# Reading a nanobody interface edit by edit

The target is a DUF5666 domain-containing protein from Fodinibius.

Target sequence: MGRITKLLFVLLIAVTITQCNNINSTPDTDLHFEGEVTYMELEGGFWAVQTDEETYEPTNLPSEFQKDGLEVTVSANIEENMGSIRMVGPIIRIVDIAKR

Starting nanobody (residues numbered sequentially along each chain): QVQLQESGGGLVQAGGSLRLSCAASGNIESPPPMGWYRQAPGKERELVASIYRGGYTDYADSVKGRFTISRDNAKNTVYLQMNSLKPEDTAVYYCAALQLSSSGGRPYSRDLEIYWGQGTQVTVSS

A model of the two together, with the target as the first chain:
């Protein structure tokens, strides 16, 4: 009873660790980055996500994330067939976004 | 405080090639987003090609496969290689740069300034 019970408890912990790892897995997308949501005051205003290396223009930033200064983690695909009229940075389609 | 100097425009026969250059000078600490706009007579100005801070490029559908934008960061110079030119490509071509302005001490700037060159004429004869 004691050894079998300890084995079952260890298996339960291993299963929960695996499930937690799956919660943290990132989508298979062109981009994965941390950045800051910024309202840009160029050409009538738009939402961007800035990093140290690039400024991205999302087509689908959810309204709950439309907060200037919000720190986020993003997984996204680049929209290669959509030209930017603002020249600010690559246009992206967000697949996953989370507040940091 | 950024200045843009275009060169390389001119007259070319249809099917020919031209290479435009845009040299940026002034207080530039990192490569800004840069690109080329064009304006044909009686038409609105349109974005033709962009190269972003991270090196990604983008093109208008009308020029994809014919035009190539590139950058030499050591010279702060952007190039537009224009191949298979058509009479419809006739326009004044403007270089543009977006410079991030430091404001308010934030880690990411929201204050963008756009700088324009004076334009260079490209004329493609049939």
């Amino acid at each position: 009873m004691g050894r079998i019970t300890k084995l079952l408890f260890v298996l339960l912990i291993a299963v929960t660790i695996t499930q937690c790892n799956n919660i943290n897995s990132t989508p298979d997308t062109d981009l994965h980055f941390e950045g800051e949501v910024t309202y840009m005051e160029l050409e009538g205003g738009f939402w961007a996500v800035q990093t140290d290396e690039e400024t991205y223009e999302p087509t689908n930033l959810p309204s709950e994330f439309q907060k200037d200064g919000l720190e986020v983690t993003v997984s996204a695909n680049i929209e290669e067939n959509m030209g930017s009229i603002r020249m600010v940075g690559p246009i992206i389609r967000i697949v996953d976004i989370a507040k940091r | 405080q950024v200045q843009l100097q275009e060169s390389g425009g001119g007259l070319v026969q249809a099917g020919g090639s031209l290479r435009l250059s845009c040299a940026a000078s002034g207080n530039i600490e990192s490569p800004p987003p840069m690109g080329w706009y064009r304006q044909a007579p009686g038409k609105e100005r349109e974005l033709v090609a962009s190269i972003y801070r991270g090196g990604y490029t983008d093109y208008a559908d009308s020029v994809k496969g014919r035009f190539t934008i590139s950058r030499d960061n050591a010279k702060n110079t952007v190039y537009l290689q224009m191949n298979s030119l058509k009479p419809e490509d006739t326009a004044v071509y403007y270089c543009a740069a977006l410079q991030l302005s430091s404001s308010g001490g934030r880690p990411y700037s929201r204050d963008l300034e756009i700088y324009w060159g004076q334009g260079t004429q490209v004329t493609v004869s049939s």

All structures here are computed, and so is every verdict on whether an edit strengthens, weakens or maintains binding.

## CDR2 and CDR1 beside the target's M87

Problem: The starting nanobody is our template, the best design so far. What does Y52→R do in its CDR2?

Solution: The variant ranks far lower. Y52 lies against the target's M87, V88, G89 and P90, a nonpolar stretch of loop, and with arginine no reliable complex is predicted. A flexible, charged side chain probably suits that surface much less than a ring does.

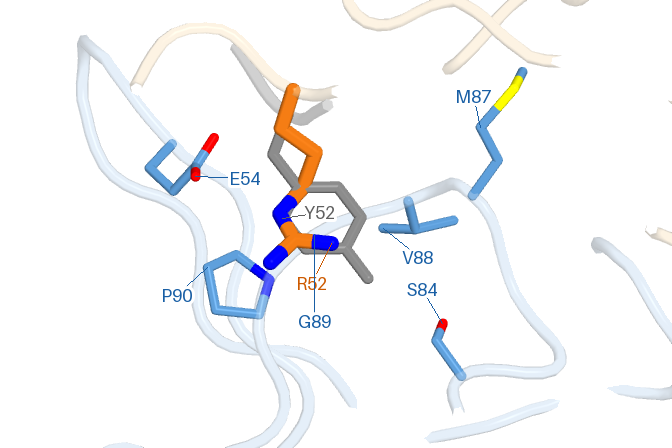
Y52→R near the target's M87 to P90, with the old side chain gray, the new one orange and target residues blue. In every panel, a dashed line is a polar contact in that particular model; the text goes by what most predictions agree on, which may be fewer bonds.

Problem: What about Y52→L, together with S109→F in CDR3?

Solution: This variant underperforms badly in silico, and its placement on the target is uncertain. Leucine keeps position 52 nonpolar but lacks the ring, while phenylalanine adds bulk where serine had no stable contact. Either edit, or both, could be responsible.

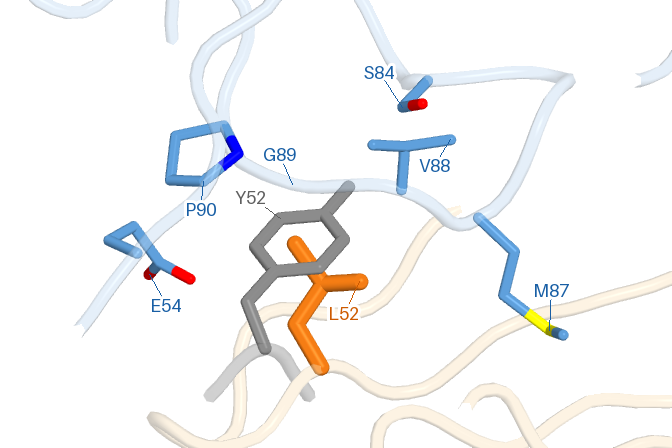
Y52→L beside the target's M87, V88, G89 and P90.

Problem: How does G35→L in CDR1 fare?

Solution: It ranks far below the template. G35 only grazes the target's M87, and with leucine the model finds no convincing way to dock. Glycine may be leaving room that the methionine needs.

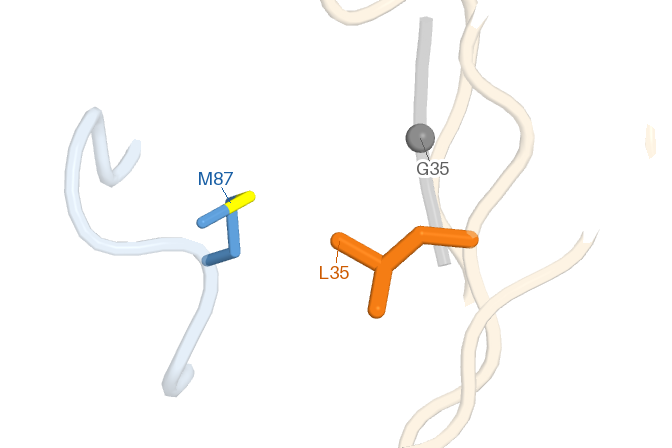
G35→L next to the target's M87.

## CDR3 and its CDR2 neighbors

Problem: What follows from L100→F in CDR3?

Solution: The variant outperforms the template in silico and replaces it. Leucine only brushed the target's Q50, whereas phenylalanine rests against the target's M40. Aromatic rings pair well with methionine, so the extra reach plausibly turns a marginal position into a useful one.

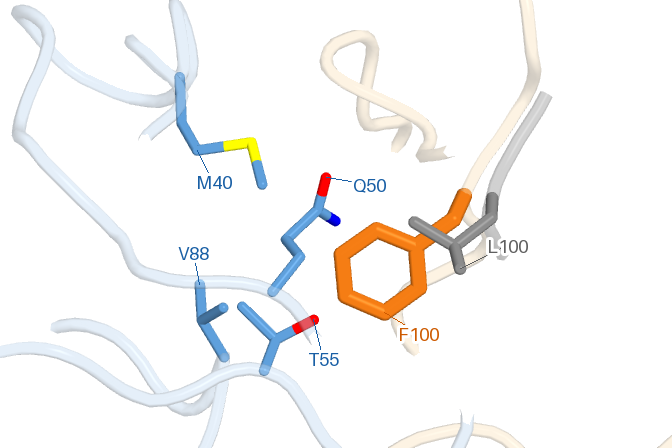
L100→F among the target's M40, Q50, T55 and V88.

Problem: Further along CDR3, what is the effect of Y108→R?

Solution: The variant ranks about level, so the template stays. Tyrosine lay against the target's E36, Q50 and T51 and hydrogen-bonded to D52. Arginine holds no lasting contact, and the binder's K64 also loses its bond to the target's N81. Other interactions may compensate: the binder's R53 bonds to the backbone of E54, L98 meets L42, and P107 meets Q50.

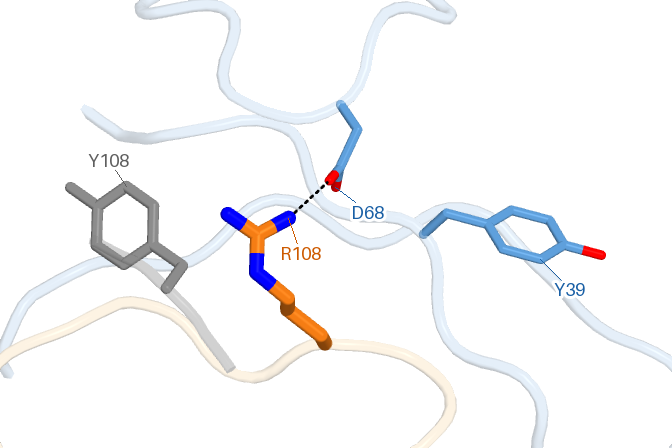
Y108→R with the target's Y39 and D68, the old binder overlaid on the new pose.

Problem: Suppose Y56→F in CDR2 comes with R106→S in CDR3?

Solution: The ranking hardly moves, and neither edit is kept. Phenylalanine covers the target's I78 and P90 as tyrosine did, suggesting that the hydroxyl is dispensable. Serine gives up R106's salt bridges to the target's E36 and D68. Exposed ion pairs often contribute little, since water competes for both partners.

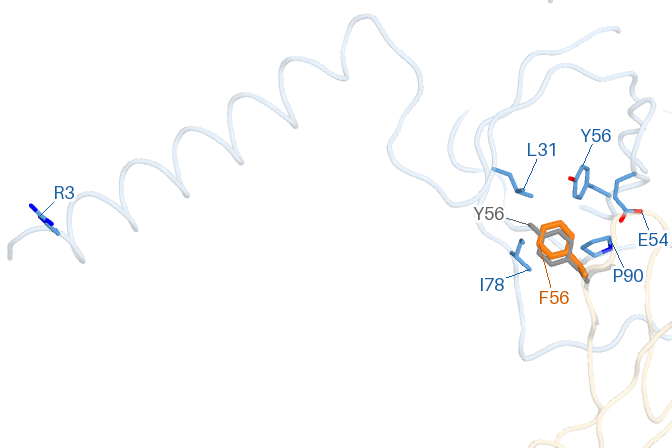
The binder's Y56→F, with target residues including E54, I78 and P90.

Problem: Within CDR2, what do Y52→I and G54→V do together?

Solution: The variant ranks lower, and its pose shifts. Isoleucine still meets the target's M87, G89 and P90 but misses V88. Valine merely skims the target's E54, to which glycine made a backbone hydrogen bond. The binder's R53 loses its hold on D52 and E54, and fresh contacts from its Y37, S50 and D58 apparently fail to compensate. The blame cannot be divided between the edits.

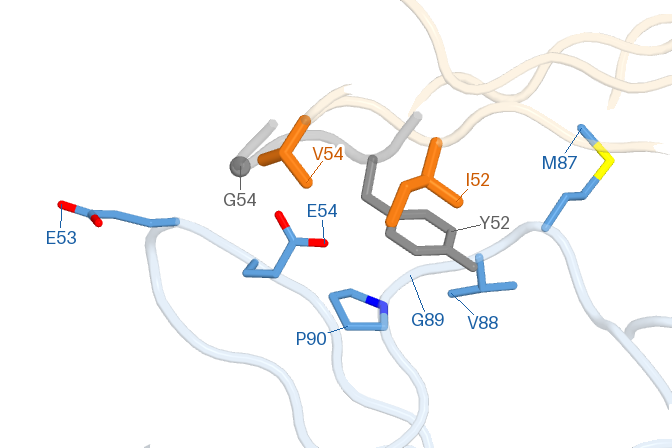
Y52→I and G54→V near the target's E53, E54 and M87 to P90.

## Around the target's loops and acidic side chains

Problem: Back in CDR1, what happens with G35→D?

Solution: The variant falls far behind in silico, with no dependable docking. Aspartate is smaller than leucine and chemically very different, yet the result is alike. Both fit the idea that there is little space beside the target's M87, and burying a charge there would add a further cost.

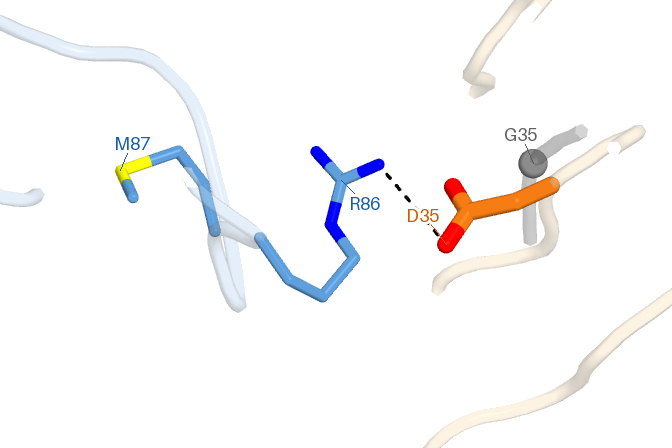
G35→D near the target's R86 and M87.

Problem: What comes of the charge reversal R110→D in CDR3?

Solution: It ranks roughly even with the template and is not adopted. The salt bridge to the target's D68 disappears, and aspartate finds no regular partner. The binder's Y108 also leaves E36, and K64 leaves N81. In this template, the bridge to D68 seems to count for little.

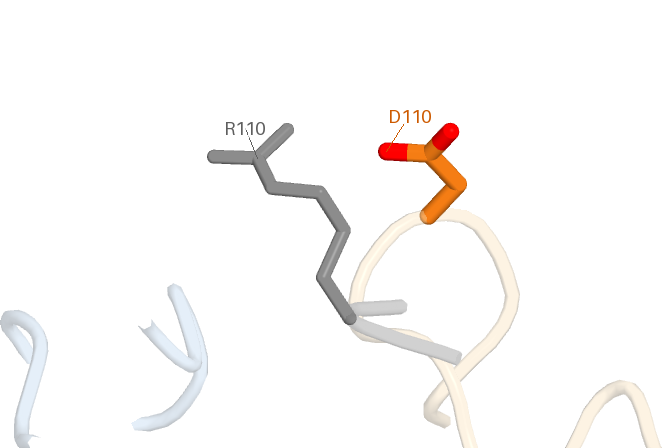
R110→D, the old binder overlaid on the new pose, with no target residue close enough to draw.

Problem: How does Y52→L do on its own?

Solution: It underperforms in silico. Like isoleucine, leucine retains the target's M87, G89 and P90 but loses V88. The binder's Y37 picks up M87, while its K64 releases N81. Tyrosine's broad ring seems to span this loop better than a branched chain. The drop is milder than it was with S109→F, so that edit probably added harm.

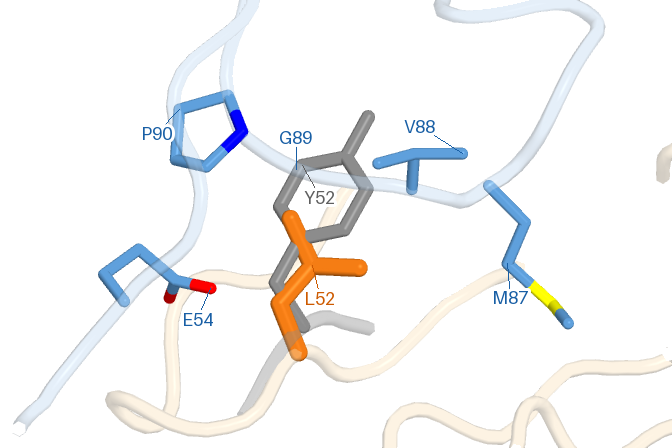
Y52→L with the target's E54 and M87 to P90.

Problem: Where do E29→S in CDR1 and S101→G in CDR3 leave the design?

Solution: The variant ranks higher, and both edits join the template. Neither position touches the target consistently, before or after, so contacts do not explain the gain. Removing a negative charge might help against an acidic surface, and glycine might let CDR3 bend more comfortably, but neither edit is tested alone.

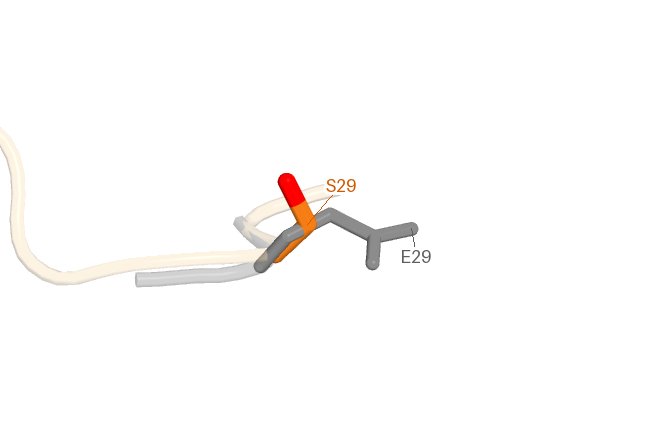
E29→S, with no target residue close enough to draw.

## The loops facing the target's Q50 to T55

Problem: On this template, what does Y108→S do?

Solution: The variant ranks lower. Y108 now lies across the target's E36, Q50, T51 and D52, bonding to both the backbone and side chain of D52, and serine keeps none of this. The binder's R106, S109 and R110 also lose links to D68, Q50 and E41, respectively. R53 and P107 gain contacts much as they did with Y108→R. Perhaps a large residue helps hold CDR3 in shape, though the tolerated arginine was tested in an earlier template.

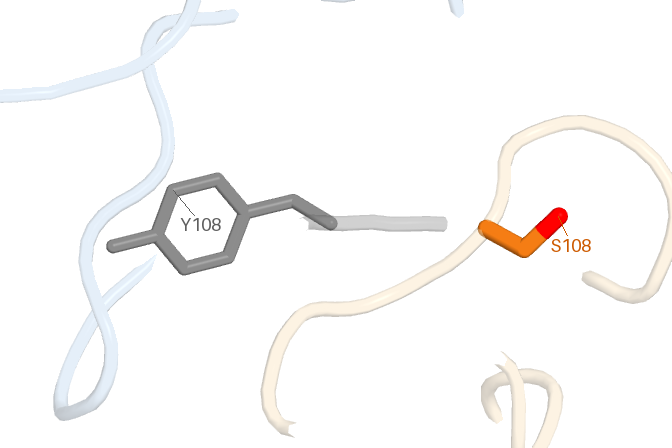
Y108→S, the old binder overlaid on the new pose, with no target residue close enough to draw.

Problem: What if R53→F in CDR2 accompanies Y108→F?

Solution: The pair underperforms heavily in silico. R53 hydrogen-bonded to the target's T55 and the backbone of D52. F53 instead leans on E53 and bonds to E54 through its own backbone. F108 loses the bonds to D52 and only brushes E36 and D68. Both edits strip hydrogen-bond donors from an acidic region, a likely cause of the drop, though their shares are unknown.

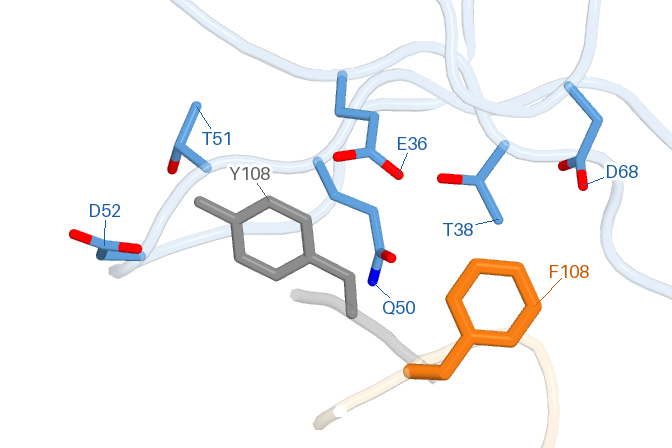
Y108→F near the target's E36, Q50, T51, D52 and D68.

Problem: How does G54→R fare alongside F100→L?

Solution: The variant ranks below the template. R54 forms a salt bridge with the target's E53 and lies along E54, but the glycine's backbone bond to E53 is gone. L100 only grazes the target's M40, Q50 and T55. The binder's Y37, R53 and R110 also lose bonds to I85, T55 and E41. Since leucine already ranked below phenylalanine at 100, that reversal may account for the loss, leaving arginine's own effect unclear.

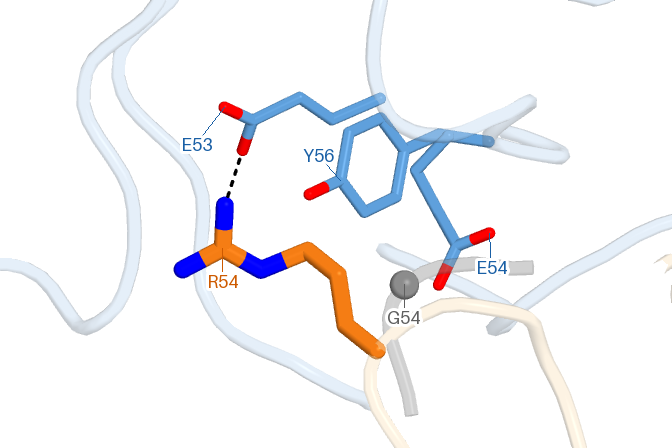
G54→R beside the target's E53, E54 and Y56.

Problem: And G54→S alone?

Solution: It outperforms the template in silico and is carried forward. Serine preserves the glycine's backbone hydrogen bonds to the target's E53 and E54, then nestles against E54 and adds a side-chain bond to it. A small hydroxyl seems able to serve the glutamate without disturbing the CDR2 turn.

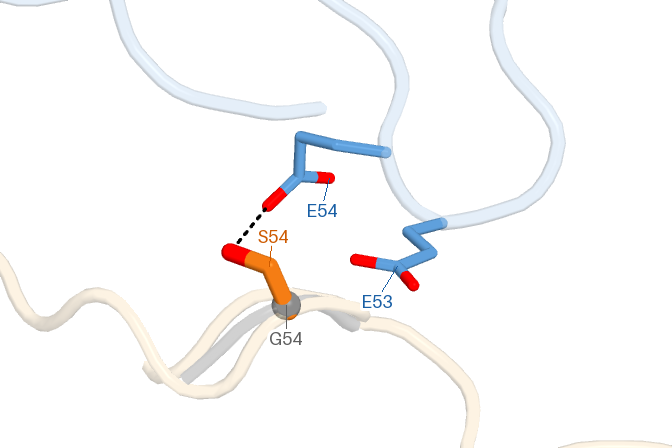
G54→S beside the target's E53 and E54.

## Across the three CDRs

Problem: What results from G35→W with Y56→N?

Solution: This variant ranks far lower, and no trustworthy complex emerges. Tryptophan brings great bulk next to the target's M87, while asparagine removes the ring that covered I78 and P90. The other replacements of G35 suggest that tryptophan could do this alone, but both edits may contribute.

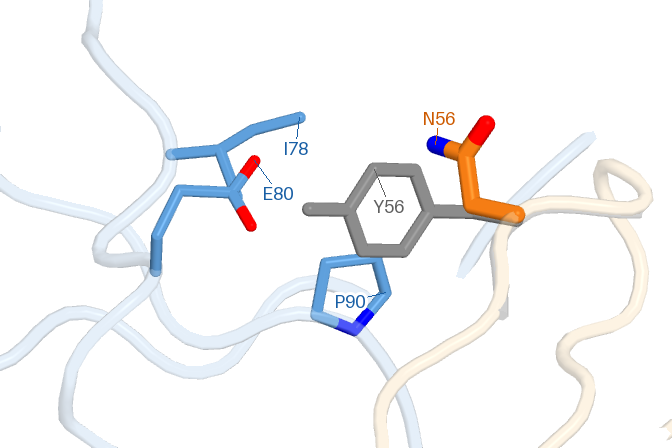
The binder's Y56→N near the target's I78, E80 and P90, the variant overlaid on the earlier design's pose.

Problem: What do R53→T and F100→V do in combination?

Solution: They underperform by a wide margin in silico. In this template, R53 bonds to the target's T55 and the backbones of T51, D52 and E54, whereas threonine hardly reaches E53 and E54. Valine loses the target's M40. The binder's R106 salt bridges and Y108's bond to the D52 backbone also vanish. Both side chains are probably too short, though their effects cannot be separated.

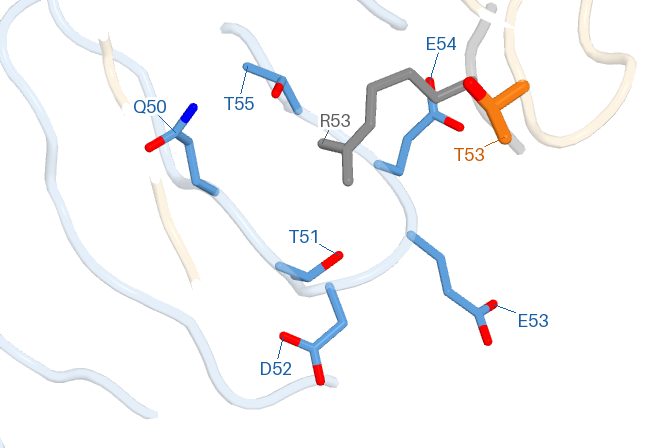
R53→T along the target's Q50 to T55.

Problem: How does Y56→N fare with R110→W?

Solution: The variant ranks lower. N56 leaves the target's I78 and P90 and only skims E54. W110 keeps contact with T38 but forfeits the arginine's backbone bond to E41 and its salt bridges to E41 and D68. It also reaches the target's M40, which the binder's F100 now loses, so the rings may compete. The binder's S54 and R106 lose interactions too, and either edit could drive the decline.

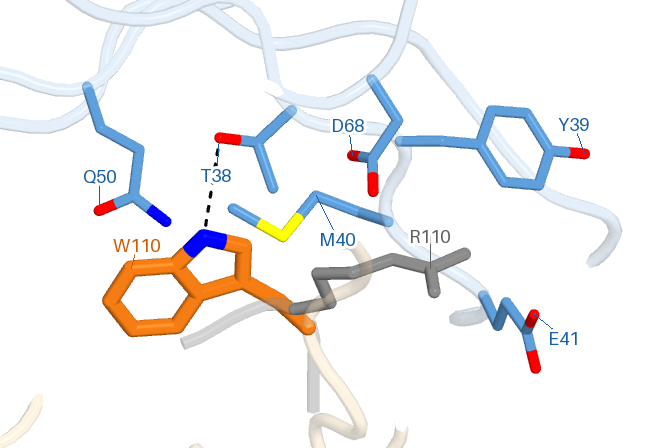
R110→W among the target's T38, Y39, M40, E41, Q50 and D68.

## The whole interface

The best design carries E29→S, G54→S, L100→F and S101→G. It ranks far higher than the starting nanobody, and its interface is predicted with moderate confidence.

Final sequence: QVQLQESGGGLVQAGGSLRLSCAASGNISSPPPMGWYRQAPGKERELVASIYRSGYTDYADSVKGRFTISRDNAKNTVYLQMNSLKPEDTAVYYCAALQFGSSGGRPYSRDLEIYWGQGTQVTVSS

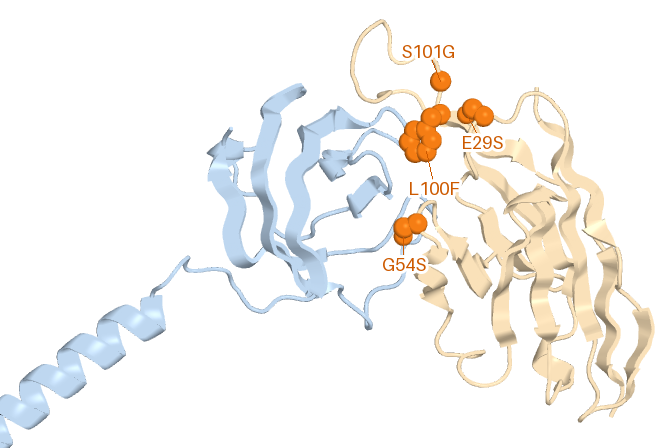
The final complex, with the target pale blue, the binder pale orange and the side chains that differ from the start as orange spheres.

The predictions favor a binder that covers the target's nonpolar patches with rings: Y52 over M87 to P90, tyrosine or phenylalanine at 56 over I78 and P90, and F100 against M40. The binder's P33, L47, A96, L98 and L112 complete this surface in the model, although none is varied. Position 35 is best left as glycine, apparently to make room for the target's M87.

Along the target's polar Q50 to T55 stretch, the predictions favor well-placed hydrogen-bond donors: a long arginine at 53, a small serine at 54 and a tyrosine at 108, where arginine is also tolerated in an earlier template. The salt bridges from the binder's R106 and R110 appear less important, and S29 with G101 is favored as a pair for reasons the contacts do not reveal.

The edits to avoid, by these computations, are adding a side chain at 35, trading the ring at 52 for an aliphatic or charged one, and shrinking 100 or 108. Replacing R53 or putting asparagine at 56 also looks risky, although that evidence comes only from paired edits.